Designing a minibinder for a Flavobacterium ankyrin repeat protein

The surface the binder covers runs across the helices and loops of an ankyrin repeat domain-containing protein from Flavobacterium. Its helices display aromatic and aliphatic side chains alongside lysines and arginines, while its loops are largely polar.

Target sequence: MLKRKSLFILILTINVAFSQNTNCFDVARKGNLSDIKLLFDNDKNSVNAIDDKGSSMLILACYRGNQEVAQFLIENGANLNYVSNNGTALMACVFKSEFLLVDELIKKSVNLDLTDVNGLTALMLAVQFKNTEMVKKLLNAKANTTLKCKQNKTAFEYAVFSNNEEIINLLK

The starting design is a minibinder of 67 residues with three helices: MTIEEELDELDDQVASTPPPGPSGFIRLKIHRLRYRIAVAAENGGDPEEIAEMEEELAELEEIQRQQ

The two are predicted to dock like this:
């Protein structure tokens, strides 16, 4: 049995979905600020929705470089530290070289040292990608350089393995 | 459809397959680069740019093998 207030909210939510003909994960990938505000106003918990592949809206927005939606999610209670099978929002931003979104995550004190299933951090990923500017950004934010992945390698050891002199020097 | 939109659709296809090990993002980067090379070759892209992409691809494939 639903209260009148709960029934009204359900009816309004249904009508918005039909009129918009979009889902929240499409909004995360390629929606605009108005789209995500509408979803959030209808259900504040939607910011932490997980799709059928285990990605959060924030991961999808970072993965697509959708800066407006990603910034909104960061400011409005998205779990910055959610770990999917494909890693974290921070790792998605490293993959896409989304420097401004990394700055926003750092500003909100994201855990820089979360790992994927193999113990890889965002810093190790930036080193493997030879993304020197991303390595600098993560080091300036005090990412832990001593963590070891499941292959018992640090970020420095990945840099030495790749023979990347500039990144080796940054990690010394 | 733009090349970036095609790459995003490729990422969705590749990500729906369970990735082996920690390198889901390495695997995605490899598939994106293979697609870019194929499009550039088909459309008569600059041979020097294609060669640079092929060198990058070889490096990423080596990283994947060592995981």
């Amino acid at each position: 049995m639903l209260k009148r207030k709960s029934l009204f909210i359900l009816i309004l939510t249904i009508n918005v979905a039909f009129s918009q003909n979009t889902n929240c994960f499409d909004v995360a990938r390629k929606g605009n600020l108005s789209d995500i505000k509408l979803l959030f106003d209808n259900d504040k918990n939607s910011v932490n929705a997980i799709d059928d592949k285990g990605s959060s809206m924030l991961i999808l927005a970072c993965y697509r470089g959708n800066q407006e939606v990603a910034q909104f999610l960061i400011e409005n209670g998205a779990n910055l530290n959610y770990v999917s099978n494909n890693g974290t929002a921070l790792m998605a931003c490293v993959f896409k070289s989304e420097f401004l979104l990394v700055d926003e995550l750092i500003k909100k004190s994201v855990n820089l040292d979360l790992t994927d299933v193999n113990g890889l951090t965002a810093l190790m990923l930036a080193v493997q990608f030879k993304n020197t500017e991303m390595v600098k950004k993560l080091l300036n934010a005090k990412a832990n350089t001593t963590l070891k992945c499941k292959q018992n390698k640090t970020a420095f050891e990945y840099a030495v393995f790749s023979n990347n002199e500039e990144i080796i020097n940054l990690l010394k | 459809m733009t090349i970036e939109e095609e790459l995003d659709e490729l990422d969705d296809q590749v990500a729906s397959t369970p990735p082996p090990g920690p390198s889901g993002f390495i695997r995605l980067k490899i598939h994106r680069l293979r697609y870019r090379i194929a499009v550039a070759a088909e459309n008569g892209g600059d041979p020097e740019e294609i060669a640079e992409m092929e060198e990058e691809l070889a490096e990423l494939e080596e990283i994947q093998r060592q995981q």

All structures and binding effects described here come from computation, and none is measured in a laboratory. Each trial mutates the current lead, the best design so far, and is judged against it.

Problem: In trial 1, what comes of mutating phenylalanine 25 to valine in the binder's second helix?

Solution: The predicted effect is negative, so the starting design stays. Valine is smaller than phenylalanine and less suited to a helix, but neither design can be placed reliably on the target, so contacts cannot explain the loss.

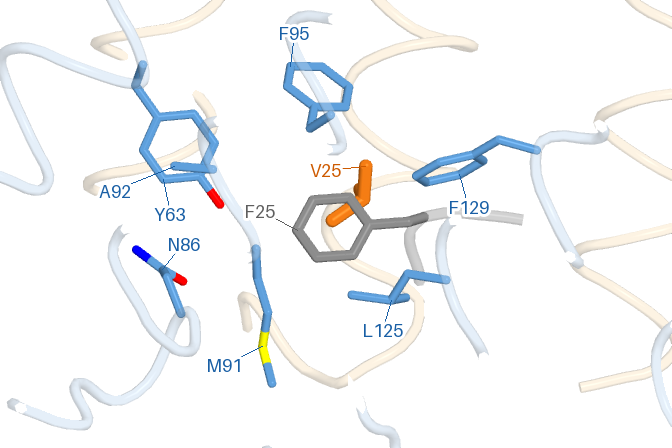
Phenylalanine 25 to valine, with the old side chain in gray, the new one in orange and target residues, including Met91, Ala92 and Phe95, in blue. Throughout, dashed lines are the polar contacts of just the one model drawn; some don't hold up in repeat predictions, and the text doesn't count them.

Problem: Trial 2 changes aspartate 11 to phenylalanine in the first helix and glutamine 66 to serine in the third. How does the pair fare?

Solution: It is predicted to bind more weakly and is dropped. The binder's position remains uncertain, and the loss cannot be assigned to either mutation.

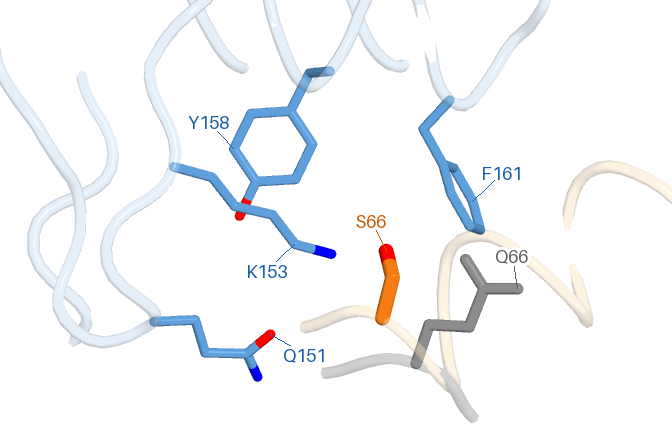
Glutamine 66 to serine, with target Gln151, Lys153, Tyr158 and Phe161.

Problem: What happens when trial 3 mutates glycine 24 to leucine in the second helix?

Solution: There is a large predicted gain, and this design becomes the current lead. The binder now has a well-defined position, with its Leu24 resting against target Asn86. Glycine offers no side chain and leaves the backbone flexible, so leucine probably helps both by adding packing surface and by steadying the helix.

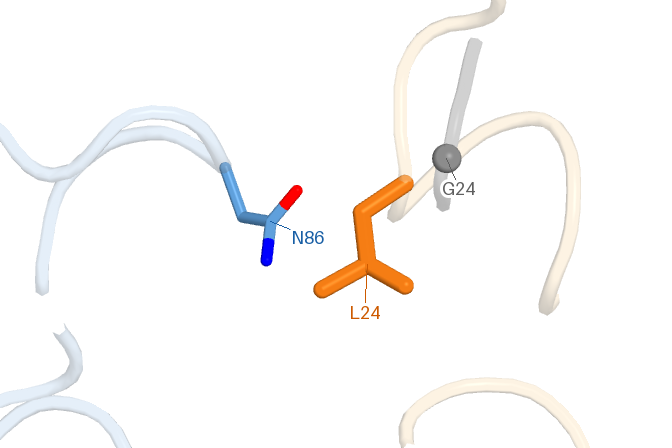
Glycine 24 to leucine, with target Asn86.

Problem: Trial 4 changes isoleucine 26 to leucine and leucine 28 to isoleucine, both in the second helix. What is the effect?

Solution: A large loss is predicted, and both are discarded. In the current lead, Ile26 sits against target Leu120 and Leu125, and Leu28 against target Phe95. The variant has no dependable placement. These mutations only move a branch point within each side chain, which suggests that exact shape matters at one or both positions.

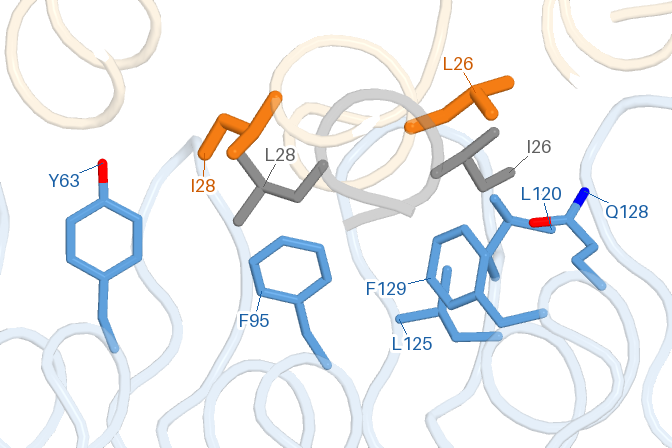
Isoleucine 26 to leucine and leucine 28 to isoleucine, with target Phe95, Leu120 and Leu125.

Problem: How does lysine 29 to alanine, in the second helix, do in trial 5?

Solution: Predicted binding is essentially unchanged, and lysine stays. Alanine still meets target Phe129, as lysine does, and binder Ile26 adds a contact with target Gln128. The long chain and its charge appear dispensable.

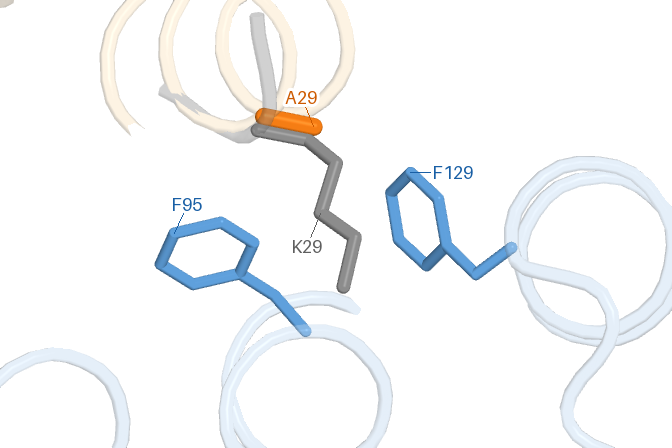
Lysine 29 to alanine, with target Phe95 and Phe129.

Problem: Trial 6 mutates aspartate 8 to methionine in the first helix. What follows?

Solution: The variant is predicted to bind much more weakly and is set aside. Binder Asp8 forms a salt bridge with target Lys96, whereas the uncharged methionine only grazes that lysine and target Arg64. The bridge from binder Glu9 to target Lys30 also disappears. New hydrogen bonds from the backbone of binder Asp11 and Asp12 to target Tyr63 do not compensate, so this basic patch seems to favor an acidic partner.

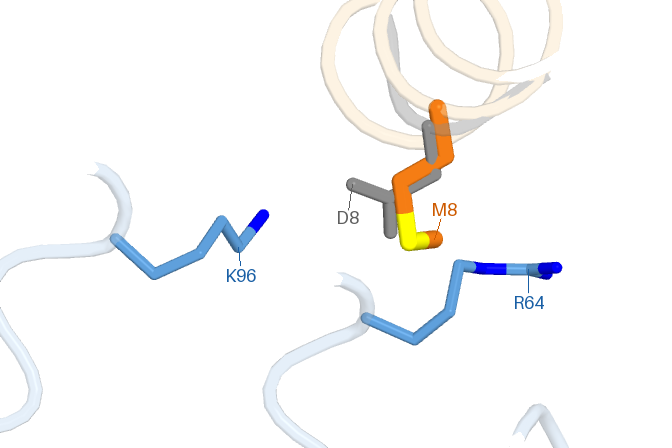
Aspartate 8 to methionine, with target Arg64 and Lys96.

Problem: What does trial 7 yield by combining isoleucine 26 to methionine with glutamine 66 to tyrosine?

Solution: The predicted effect is strongly negative, and neither is kept. Binder Met26 lies against target Gln128 and Phe129 instead of Leu120 and Leu125. Binder Gln66 only skims target Gln151 and Lys153, while the tyrosine packs against target Lys153, Tyr158 and Phe161 and hydrogen bonds to that lysine through its backbone. Binder Gln67 also reaches target Tyr158.

However, binder Ser23 loses its hydrogen bonds to target Asp116 and Asn118, and binder Glu59 leaves target Phe161. The added packing at the binder's end may cost it a better fit in the middle, though the two mutations cannot be judged separately.

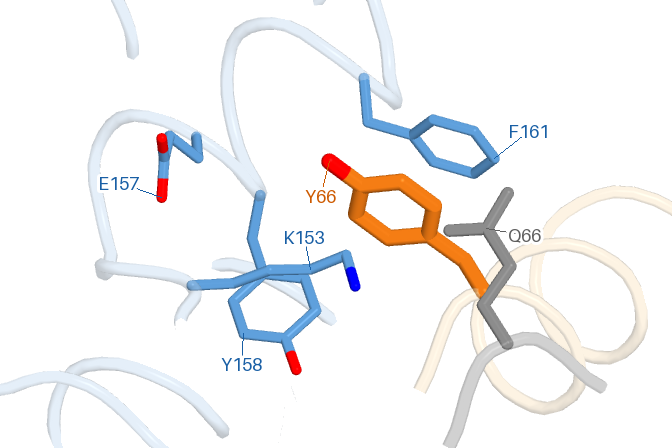
Glutamine 66 to tyrosine, with the old binder laid onto the new pose beside target Lys153, Tyr158 and Phe161.

Problem: Trial 8 changes isoleucine 26 to tyrosine on its own. How does it compare?

Solution: This is a large predicted loss, so isoleucine remains. Tyrosine keeps the contacts with target Leu120 and Leu125, and adds packing and a hydrogen bond with target Gln128. The backbone of binder Gln66 also bonds to target Gln151. Yet binder Glu59, Leu60 and Ile63 lose touch with target Phe161, Gln128 and Tyr158, respectively. The bulky ring plausibly displaces the third helix from a fit that compact isoleucine allows.

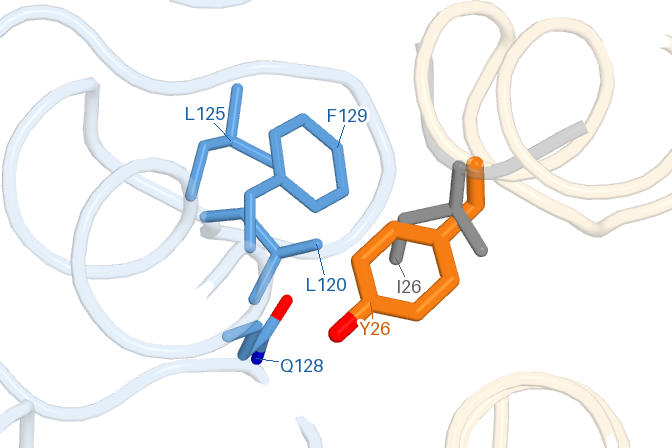
Isoleucine 26 to tyrosine, with target Leu120, Leu125 and Gln128.

Problem: What does lysine 29 to arginine do in trial 9?

Solution: The predicted effect is neutral, and the current lead stands. Arginine preserves the packing against target Phe129 and adds a hydrogen bond to its backbone. With alanine, lysine and arginine all comparable, the tip of this side chain seems to contribute little.

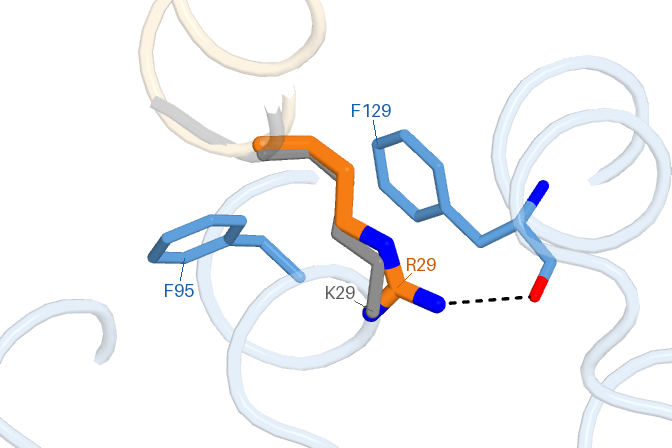
Lysine 29 to arginine, with target Phe95 and Phe129.

Problem: Trial 10 mutates isoleucine 63 to alanine in the third helix. What is the result?

Solution: Much weaker binding is predicted, and the mutation is rejected. Binder Ile63 nestles against target Gln128, Tyr158 and Phe161, whereas alanine scarcely reaches Gln128. Binder Glu59 also parts from target Phe161 and Ser162, and binder Leu60 from target Phe129, although the backbone of binder Gln66 gains a hydrogen bond to target Gln151. Isoleucine's nonpolar bulk likely anchors this helix on the aromatic patch.

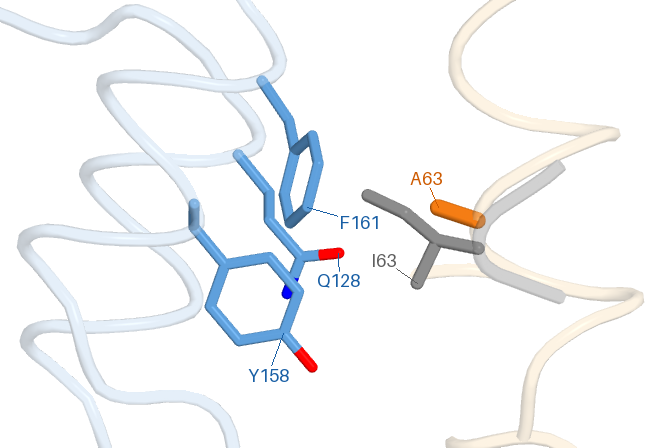
Isoleucine 63 to alanine, with target Gln128, Tyr158 and Phe161.

Problem: Trial 11 changes aspartate 12 to glutamate in the first helix and serine 23 to alanine in the following loop. How does the design respond?

Solution: It suffers a large predicted loss and is not retained. In the current lead, Asp12 forms salt bridges with target Arg29 and Arg64 and a hydrogen bond with target Tyr63, while Ser23 bonds to target Asp116 and Asn118. The variant cannot be positioned with confidence. Lengthening the acid or removing the hydroxyl could each upset these polar contacts, and the trial does not tell them apart.

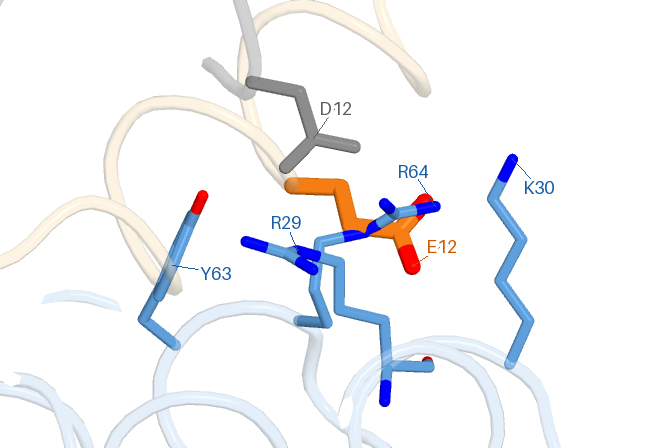
Aspartate 12 to glutamate, with the variant laid onto the earlier design's pose beside target Arg29, Tyr63 and Arg64.

Problem: Trial 12 changes alanine 15 to methionine in the first helix and proline 22 to lysine in the following loop. What is the outcome?

Solution: The design is predicted to bind much more tightly and becomes the current lead, carrying both mutations along with Leu24. Alanine hardly reaches target Tyr63, but methionine packs against it, a pairing that suits a flexible, sulfur-containing chain and an aromatic ring. Binder Lys22 only brushes target Val117 and Asn118, much as proline brushes Asn118, and binder Gln67 gains a hydrogen bond to that asparagine. The methionine contact is a plausible cause, but replacing proline may also relax the loop, so neither mutation earns sole credit.

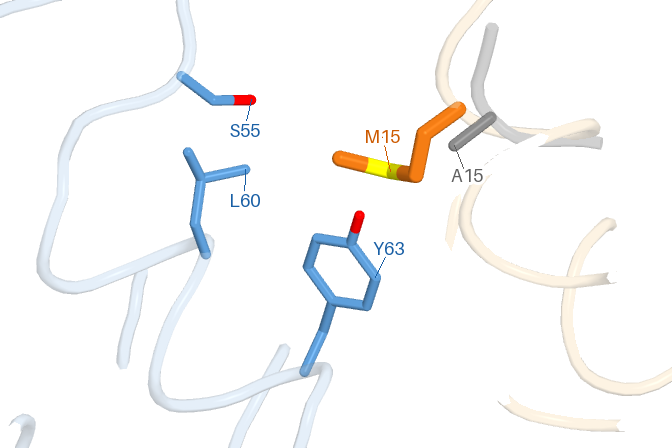
Alanine 15 to methionine, with target Ser55, Leu60 and Tyr63.

Problem: What happens when trial 13 pairs serine 23 to aspartate with leucine 24 to lysine, where the loop enters the second helix?

Solution: The predicted effect is sharply negative, and both are dropped. The current lead's Ser23 hydrogen bonds to target Asp116 and Asn118, and its Leu24 leans on target Asn86, but the variant has no settled position. The new aspartate may repel target Asp116, and lysine may be a poor substitute for leucine's nonpolar packing. Either could be responsible.

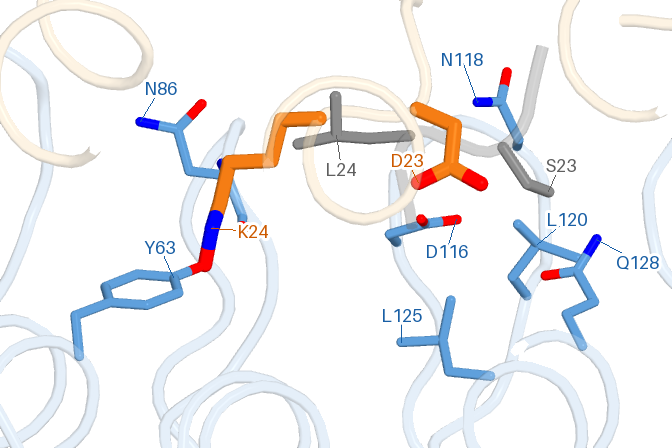
Serine 23 to aspartate and leucine 24 to lysine, with target Asn86, Asp116 and Asn118.

Problem: Trial 14 applies lysine 29 to arginine to a binder that now has Met15 and Lys22. What does it do here?

Solution: Predicted binding stays about level, and lysine is retained. Arginine again keeps the contact with target Phe129 and bonds to its backbone. That bond may do little more than replace one with water.

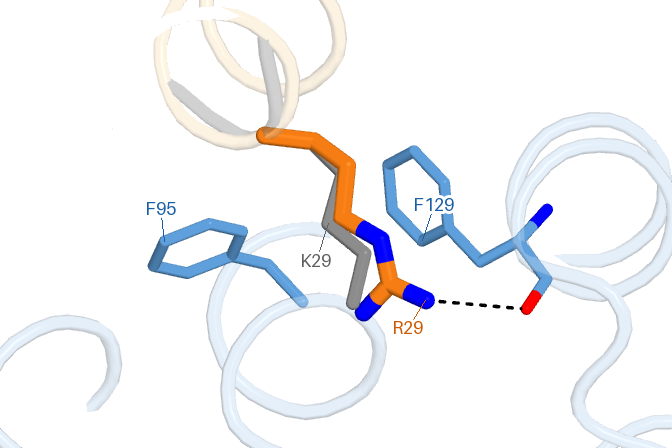
Lysine 29 to arginine, beside target Phe95 and Phe129.

Problem: How does serine 16 to aspartate, in the first helix, fare in trial 15?

Solution: There is no clear predicted gain or loss, so serine stays. Serine lies at the fringe of target Lys53, and aspartate makes only glancing contact with target Arg29 and Lys53. The charges are complementary, but no salt bridge forms, which may explain the indifference.

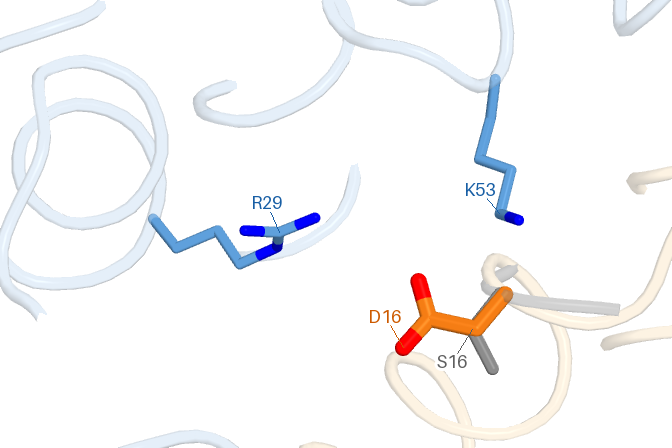
Serine 16 to aspartate, with the old binder laid onto the new pose beside target Arg29 and Lys53.

Problem: Trial 16 combines lysine 29 to arginine with glutamate 42 to alanine, both in the second helix. What results?

Solution: The predicted effect is negligible, and neither is adopted. Arginine once more touches target Phe129 and bonds to its backbone, while binder position 42 has no lasting contact with the target as either residue.

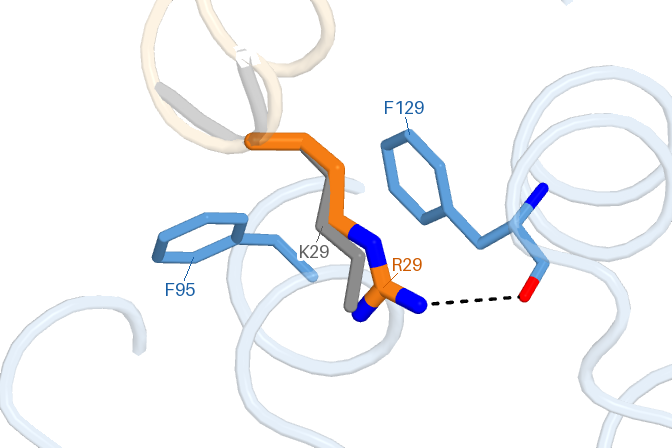
Lysine 29 to arginine, shown with target Phe95 and Phe129.

Problem: What comes of glutamate 55 to arginine, in the third helix, in trial 17?

Solution: The variant is predicted to bind about as tightly as the current lead, which stays. Neither side chain engages the target consistently, probably explaining why the charge reversal is tolerated. A salt bridge appears between binder Glu52 and target Lys130 without evident benefit.

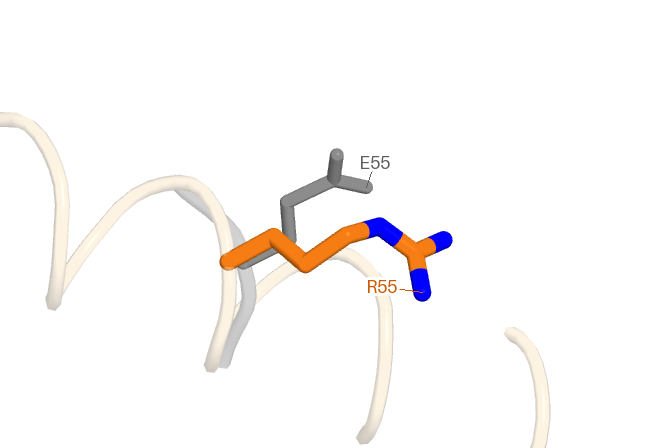
Glutamate 55 to arginine, with no target residue close enough to be drawn.

The best design overall comes from trial 12. It carries glycine 24 to leucine, alanine 15 to methionine and proline 22 to lysine, has a confidently modelled interface, and is predicted to bind far more tightly than the start.

Final sequence: MTIEEELDELDDQVMSTPPPGKSLFIRLKIHRLRYRIAVAAENGGDPEEIAEMEEELAELEEIQRQQ

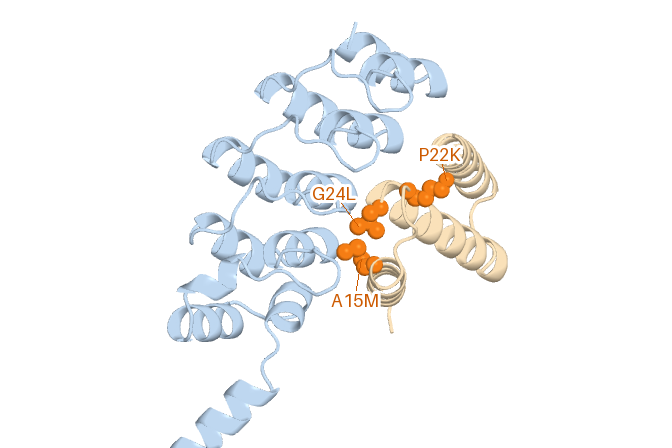
The whole final complex, with the target in pale blue, the binder in pale orange and the side chains that differ from the start as orange spheres.

What does this target want from a binder? Along the binder's first helix, the predictions favor the acids Asp8 and Asp12 facing target Lys96 and Arg64, and Met15 against target Tyr63, though that methionine is only tested together with Lys22. In the middle, they favor the small hydroxyl of binder Ser23 beside target Asp116 and Asn118, followed by closely fitting nonpolar side chains: Leu24 on target Asn86, Phe25 on target Met91, Ala92 and Phe95, Ile26 on target Leu120 and Leu125, and Leu28 on target Phe95. On the third helix, they favor the hydrophobic bulk of Ile63 against target Tyr158 and Phe161, supported by binder Glu59 and Leu60.

Binder positions 16, 29, 42 and 55 tolerate the substitutions tried. The predictions disfavor replacing the acid at 8 with a nonpolar chain, putting a large ring at 26 and shrinking the side chain at 25 or 63. Paired mutations also caution against charges at 23 and 24 and altered branching at 26 and 28. Throughout, a new contact is not expected to help if it costs the packing and polar bonds that already seat the binder.